Mutating a minibinder against a Lysobacter META domain-containing protein

The target was a META domain-containing protein from an unclassified Lysobacter.

Target sequence: MKIQAAVLSCLLAGCAASQSGAPATSPPQLEGTTWSLATATDSKGVIAALVNKPGKPLSVQFEAGRIGVRETCNVLNGQYVLTGNTMKIDRMISTMMACEPALMQADSEIARQLEGSSKVDMAGEQLVLKTAQGATLSFDRK

Starting binder sequence: SYEKELDLGKDYILKLKIDKEKGEADASVIDKKTGKVYMKLHMIEDKNGWVAVPIDKPFSDSKDRDIQFKALGKAYEEIQKVLQ

The predicted pose of the binder on its target:
Amino acid sequence: MKIQAAVLSCLLAGCAASQSGAPATSPPQLEGTTWSLATATDSKGVIAALVNKPGKPLSVQFEAGRIGVRETCNVLNGQYVLTGNTMKIDRMISTMMACEPALMQADSEIARQLEGSSKVDMAGEQLVLKTAQGATLSFDRK
Amino acid sequence: SYEKELDLGKDYILKLKIDKEKGEADASVIDKKTGKVYMKLHMIEDKNGWVAVPIDKPFSDSKDRDIQFKALGKAYEEIQKVLQ
Repeated sequence: MKIQAAVLSCLLAGCAASQSGAPATSPPQLEGTTWSLATATDSKGVIAALVNKPGKPLSVQFEAGRIGVRETCNVLNGQYVLTGNTMKIDRMISTMMACEPALMQADSEIARQLEGSSKVDMAGEQLVLKTAQGATLSFDRK
Repeated sequence: SYEKELDLGKDYILKLKIDKEKGEADASVIDKKTGKVYMKLHMIEDKNGWVAVPIDKPFSDSKDRDIQFKALGKAYEEIQKVLQ
């Protein structure tokens, strides 16, 4: 039984000339929140530099248009811009303290992961970042 | 004072000079291929731990930051051996 899809195809061709913008979705409200790292994985598995570091799980805080990192060796900080659910950080800057290598490696790794564009998914007590480097960082709300 | 050269990964050498009496150290990162100094870090022990003081090559990108952090970690290890 032939169904006349030709009418639908003609309507689709006509609609191409009236390109309208999709409705914007509200970005996740990151400002004023603080999160503790729960898991960190990439294509190779667990990101040991972030998960197995000495001390408390690292935390991130969003305040005054900036992301701050604590519970590593250094205090790291960067400006973030959120467009839809994409968070962009051009550069993380840091203090210049020296600690044991495992903590220095955590500094390097978290800064590397946060720089660039990440997809943000925030639902209740969980924040998930899918980083430009291909990692998934999951945080619990503090 | 205490001086040591260490491998800093595949591409760099770390030269350390530690003055334990002053609580200071100098760390030079040298490019293995060129023999040129890539960066210099002056380190000072204060109440919060060891801090690097700005030197002749300020950091400009994430690559320099990664090398800096690796150098500081290695320097910290050697400093702890010297200072107990």

All structures and binding effects described here were predicted by computation, and none was measured.

The first mutant, R65T/F69Y, ranked far lower than the starting design. Originally, the binder's helix residue R65 hydrogen-bonded to the backbone of target M92, lay against A111 and formed a salt bridge with E115. One turn along, binder F69 rested on target helix residues M104, D107 and S108. The mutant could not be placed reliably on the target. Threonine is probably too short to replace arginine's bonds, but the two mutations could not be judged separately.

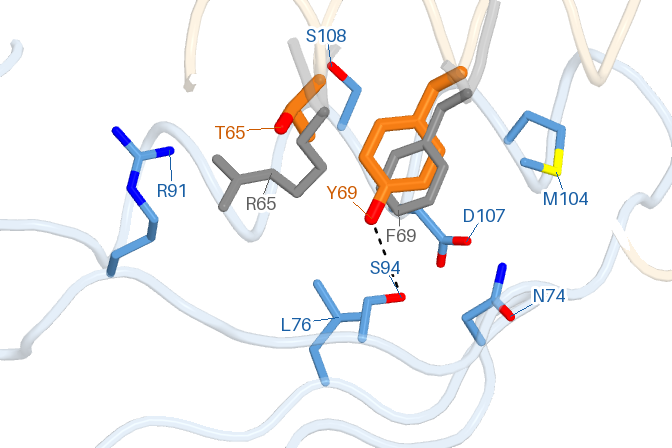
F69Y and R65T near target N74, L76, R91, S94, M104, D107 and S108, with old side chains gray, new ones orange and target residues blue. Throughout, dashed lines are the polar contacts of just the one model drawn; some don't hold up in repeat predictions, and the text doesn't count them.

V51Q/S62H ranked higher than the starting design. Binder position 51, on a strand, only grazed target M96 and M97 as either valine or glutamine. In the binder's helix, S62 had scarcely reached target E115, whereas H62 lay against it and formed a hydrogen bond. Histidine's longer reach was the likelier source of the gain, although it was not tested alone. This mutant became the working design, the basis for subsequent mutation and comparison.

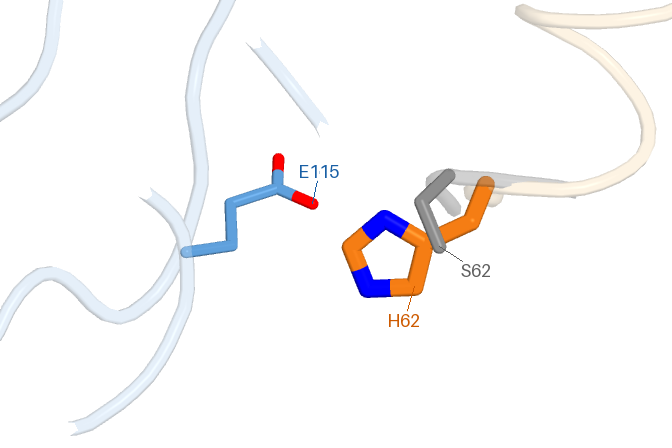
S62H beside target E115.

N48R/F69M ranked lower than the working design and was dropped. Binder loop position 48 remained at the fringe of target M97, and M69 touched target M104, D107 and S108 just as F69 had. The contacts did not explain the decline, though a flexible methionine may fit that surface less well than a flat ring.

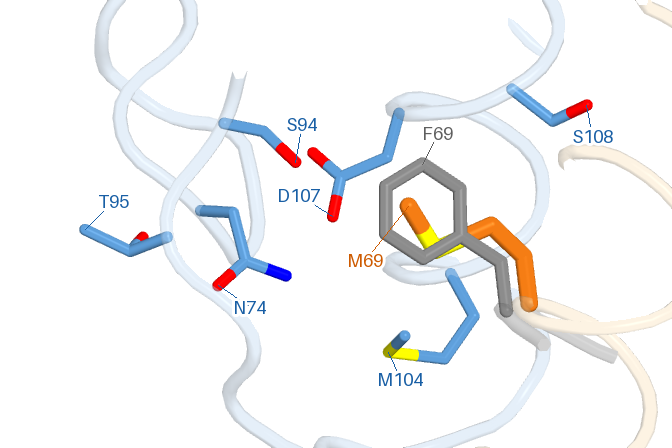
F69M among target N74, S94, T95, M104, D107 and S108.

The single mutation S60V ranked lower. In a binder loop, the backbone of S60 had hydrogen-bonded to target R91, which V60 only brushed. Valine has the same backbone groups, so its branched side chain may have shifted the loop, costing the bond without adding a contact in this setting. The working design was unchanged.

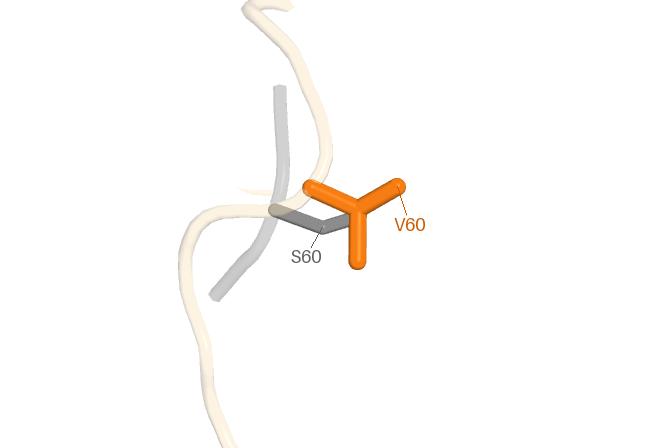
S60V, with no target residue near enough to be drawn.

With P54I/R65L, the binder ranked far lower. Strand position 54 stayed against target M96. L65 made nonpolar contact with target M92 and A111 but gave up arginine's hydrogen bond and salt bridge, and binder H62 also lost its bond to target E115. New contacts from binder Q68 to target S94, and from F69 to target L76 and S94, evidently did not compensate. Depriving the acidic E115 of both polar partners was a plausible cause, and neither mutation was kept.

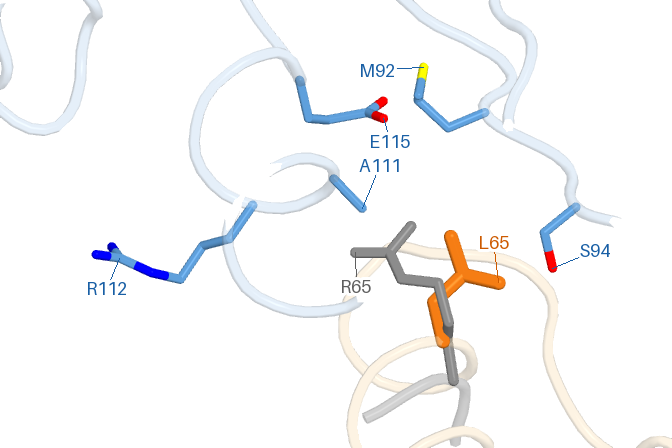
R65L near target M92, S94, A111, R112 and E115.

N48Q/Q51D ranked far lower and was set aside. Both binder positions remained marginal, 48 near target M97 and 51 near M96 and M97. Elsewhere, binder H62 lost its packing and hydrogen bond with target E115. A negative charge beside the methionines may have been unfavorable, but the local contacts did not account for so large a fall.

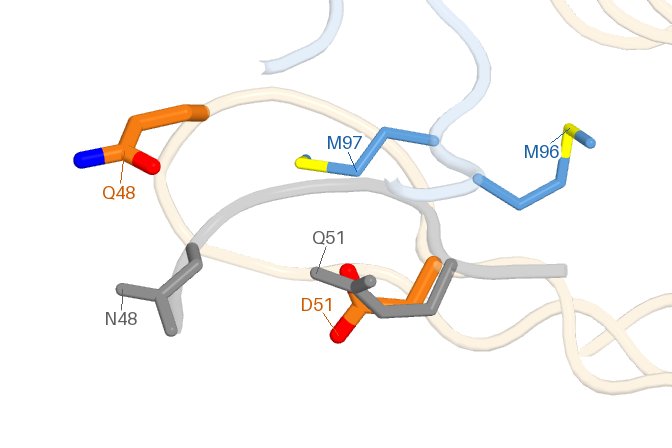
Q51D and N48Q beside target M96 and M97.

The mutant F69W/L72E ranked far lower, and no dependable arrangement of its complex emerged. In the working design, F69 and L72 shared target M104, with L72 also touching A98. Tryptophan may have crowded this patch, while glutamate would have brought a charge onto a nonpolar surface. Either could have been responsible, and both were discarded.

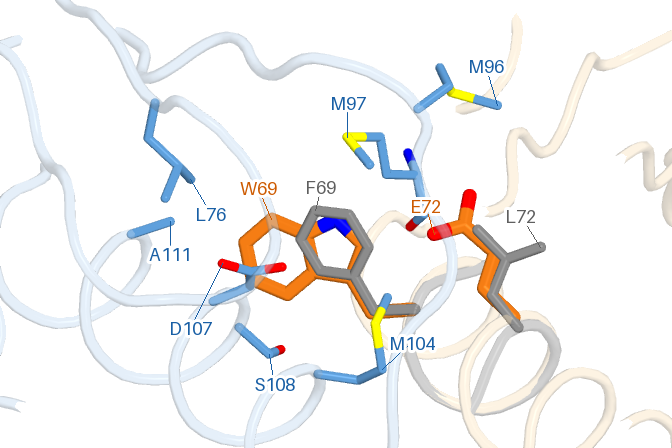
F69W and L72E, laid onto the earlier design's pose, near target L76, M96, M97, M104, D107, S108 and A111.

R65V/L72I also ranked far lower, leaving the working design as it was. The mutant's position on the target was uncertain. Valine could not supply R65's bonds to target M92 and E115, and isoleucine, which branches closer to the backbone than leucine, may have fitted target A98 and M104 poorly. Their separate costs remained unknown.

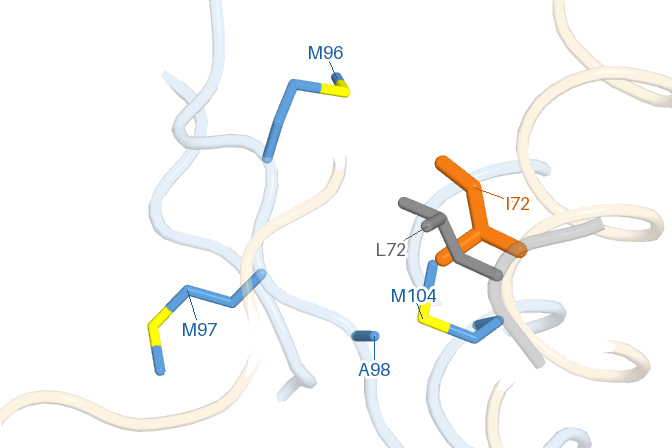
L72I near target M96, M97, A98 and M104.

On its own, F69Y ranked lower. Y69 retained the contacts with target M104, D107 and S108 and added a hydrogen bond to S94. An extra bond need not improve predicted binding, because a hydroxyl entering an interface must give up bonds to water. That cost may have outweighed the benefit here, and F69 stayed.

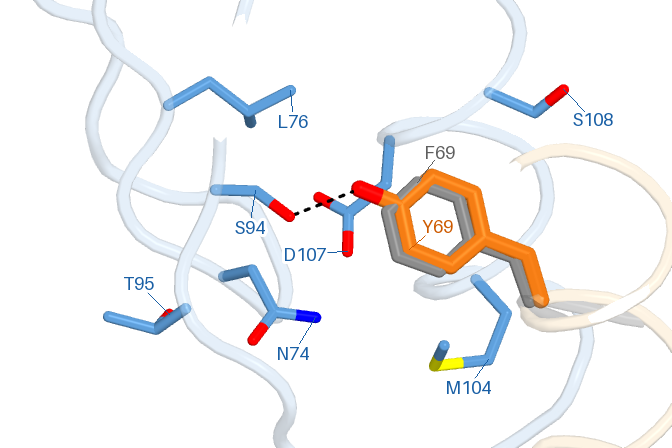
F69Y among target N74, L76, S94, T95, M104, D107 and S108.

Q68M ranked higher and joined the working design. Both side chains at this binder helix position lay against target M96, but methionine offered a nonpolar surface in place of a polar amide, probably a better match. The neighboring F69 also gained contact with target S94.

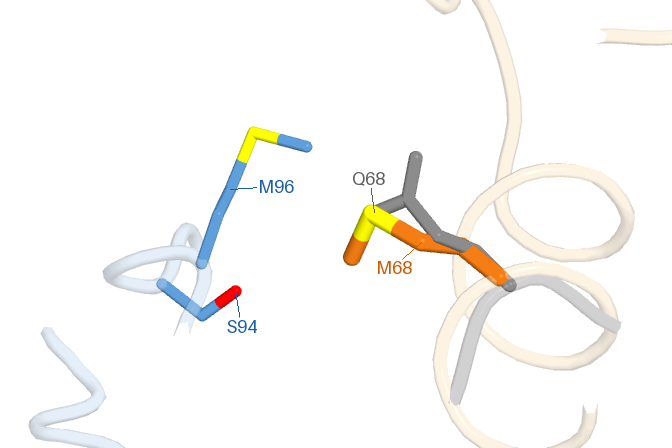
Q68M beside target S94 and M96.

Against this new working design, S60V/F69M ranked lower and was not retained. S60 had lightly touched target R91, whereas V60 had no lasting target contact. M69 kept target M104, D107 and S108 but lost S94. Binder R65 gained packing with target A111, while H62 lost its packing with E115. Either mutation might have loosened the fit.

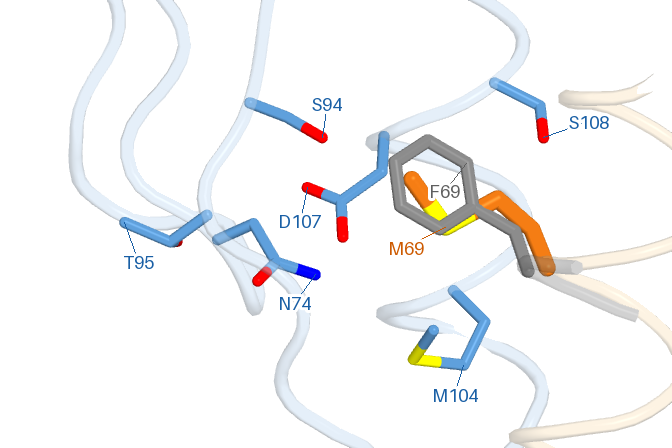
F69M near target N74, S94, T95, M104, D107 and S108.

M43I/D61E produced a mutant that ranked far lower. Binder strand residue M43 had grazed target A98, and I43 instead met M96. Binder loop residue D61 had grazed target R91, while E61 found no stable partner. The whole binder sat differently, so the new contact may have reflected a less favorable arrangement overall. Neither mutation was carried forward.

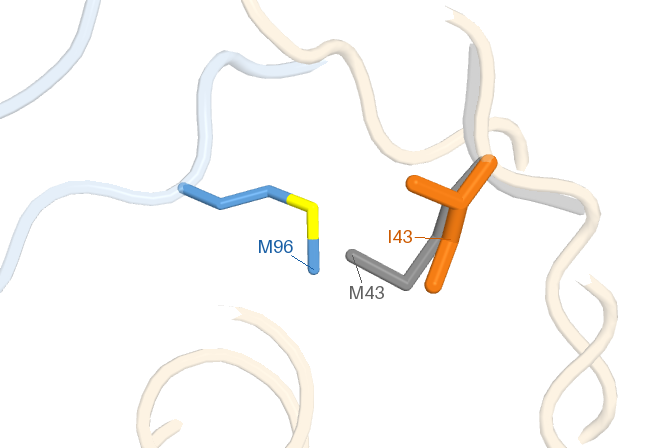
M43I beside target M96, with the old binder laid onto the new pose.

F69M alone ranked lower than the working design. M69 held on to target M104 and D107 but lost S94 and S108. Although binder S60 gained a backbone hydrogen bond to target R91, and R65 a contact with A111, these apparently did not make up for the ring's broad face. Phenylalanine was retained.

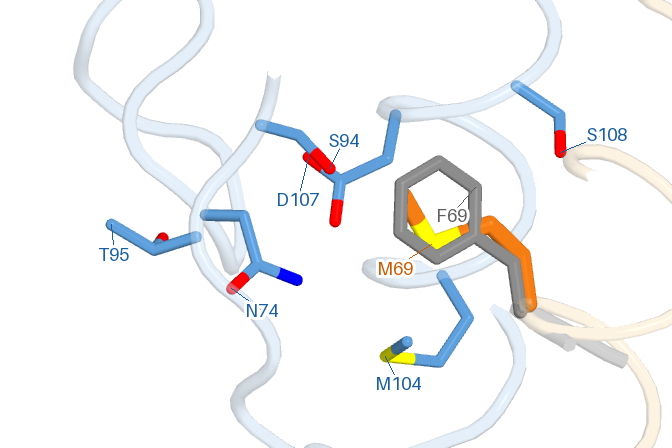
F69M with target N74, S94, T95, M104, D107 and S108.

When F69L was tried, the mutant ranked far lower and was discarded. L69 touched target M104, D107 and S108 but not S94, and binder D66 lost a hydrogen bond to S108. Binder Q51, S60 and R65 gained contacts with target M97, R91 and S94, respectively. The interface may have resettled around the smaller side chain, suggesting that position 69 needed phenylalanine's shape as well as its nonpolar character.

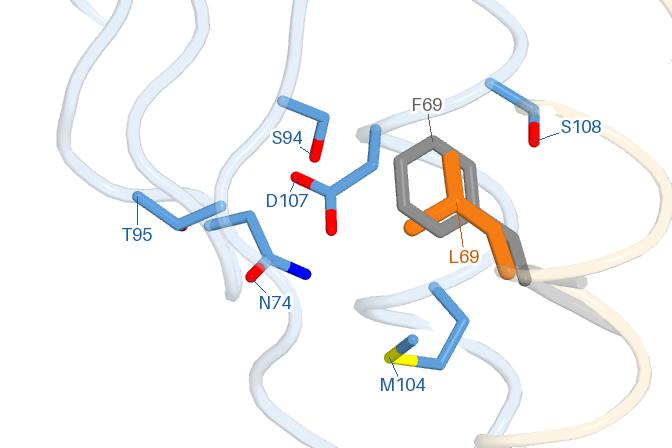
F69L among target N74, S94, T95, M104, D107 and S108.

I44Y/S60V ranked higher and became the working design. Binder strand position 44 made no persistent target contact before or after. V60, however, exchanged serine's slight touch on target R91 for packing against M96, a nonpolar partner it had not reached in the earlier S60V mutants. That contact may explain the gain, perhaps with indirect help from Y44, but neither mutation could be credited alone.

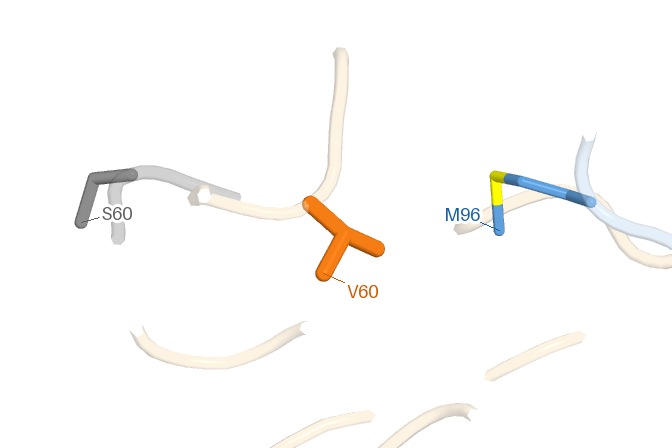
S60V beside target M96, with the old binder laid onto the new pose.

R65F/F69H ranked far lower. F65 only skimmed target M92, S108 and A111, without arginine's hydrogen bond or salt bridge. H69 kept phenylalanine's partners and added hydrogen bonds to the side chain and backbone of target S108, while binder M68 lost contact with target M96. The new bonds probably could not offset the lost charge pairing and nonpolar packing, and both mutations were dropped.

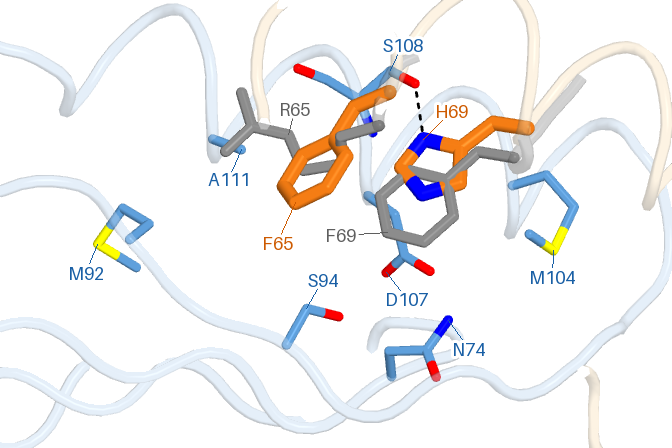
F69H and R65F near target N74, M92, S94, M104, D107, S108 and A111.

The best design overall therefore carried I44Y/V51Q/S60V/S62H/Q68M. It ranked far higher than the starting design, and its interface was predicted with confidence.

Final binder sequence: SYEKELDLGKDYILKLKIDKEKGEADASVIDKKTGKVYMKLHMYEDKNGWQAVPIDKPFVDHKDRDIMFKALGKAYEEIQKVLQ

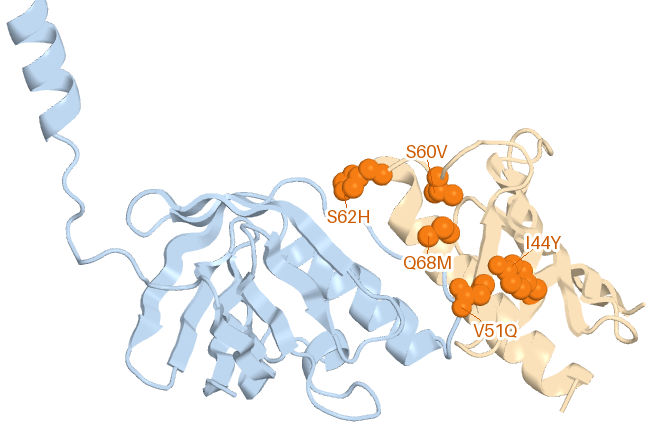
The whole final complex, with the target pale blue, the binder pale orange and side chains that differ from the start shown as orange spheres.

Against this target, the predictions favored a binder strand paired with a target loop, through backbone hydrogen bonds from W50 to target A98 and from A52 to target M96. They favored nonpolar side chains around M96, supplied by binder A52, P54, V60 and M68. Of these, only M68 was shown to help on its own, and V60 ranked higher only alongside Y44. Along the binder's helix, phenylalanine at 69 covered target M104, D107 and S108, L72 met A98 and M104, Y76 lay on A98, C99 and E100, and E77 touched P101.

The favored polar contacts came from arginine at 65, bonded to target E115 and the M92 backbone, histidine at 62, bonded to E115 and resting on R91, and aspartate at 66, bonded to S108. The predictions argued most directly against replacing binder F69, since tyrosine, methionine and leucine each ranked lower alone. They also discouraged replacing R65, placing acidic side chains at binder positions 51 or 72, and making M43I/D61E, although those warnings rested on double mutants.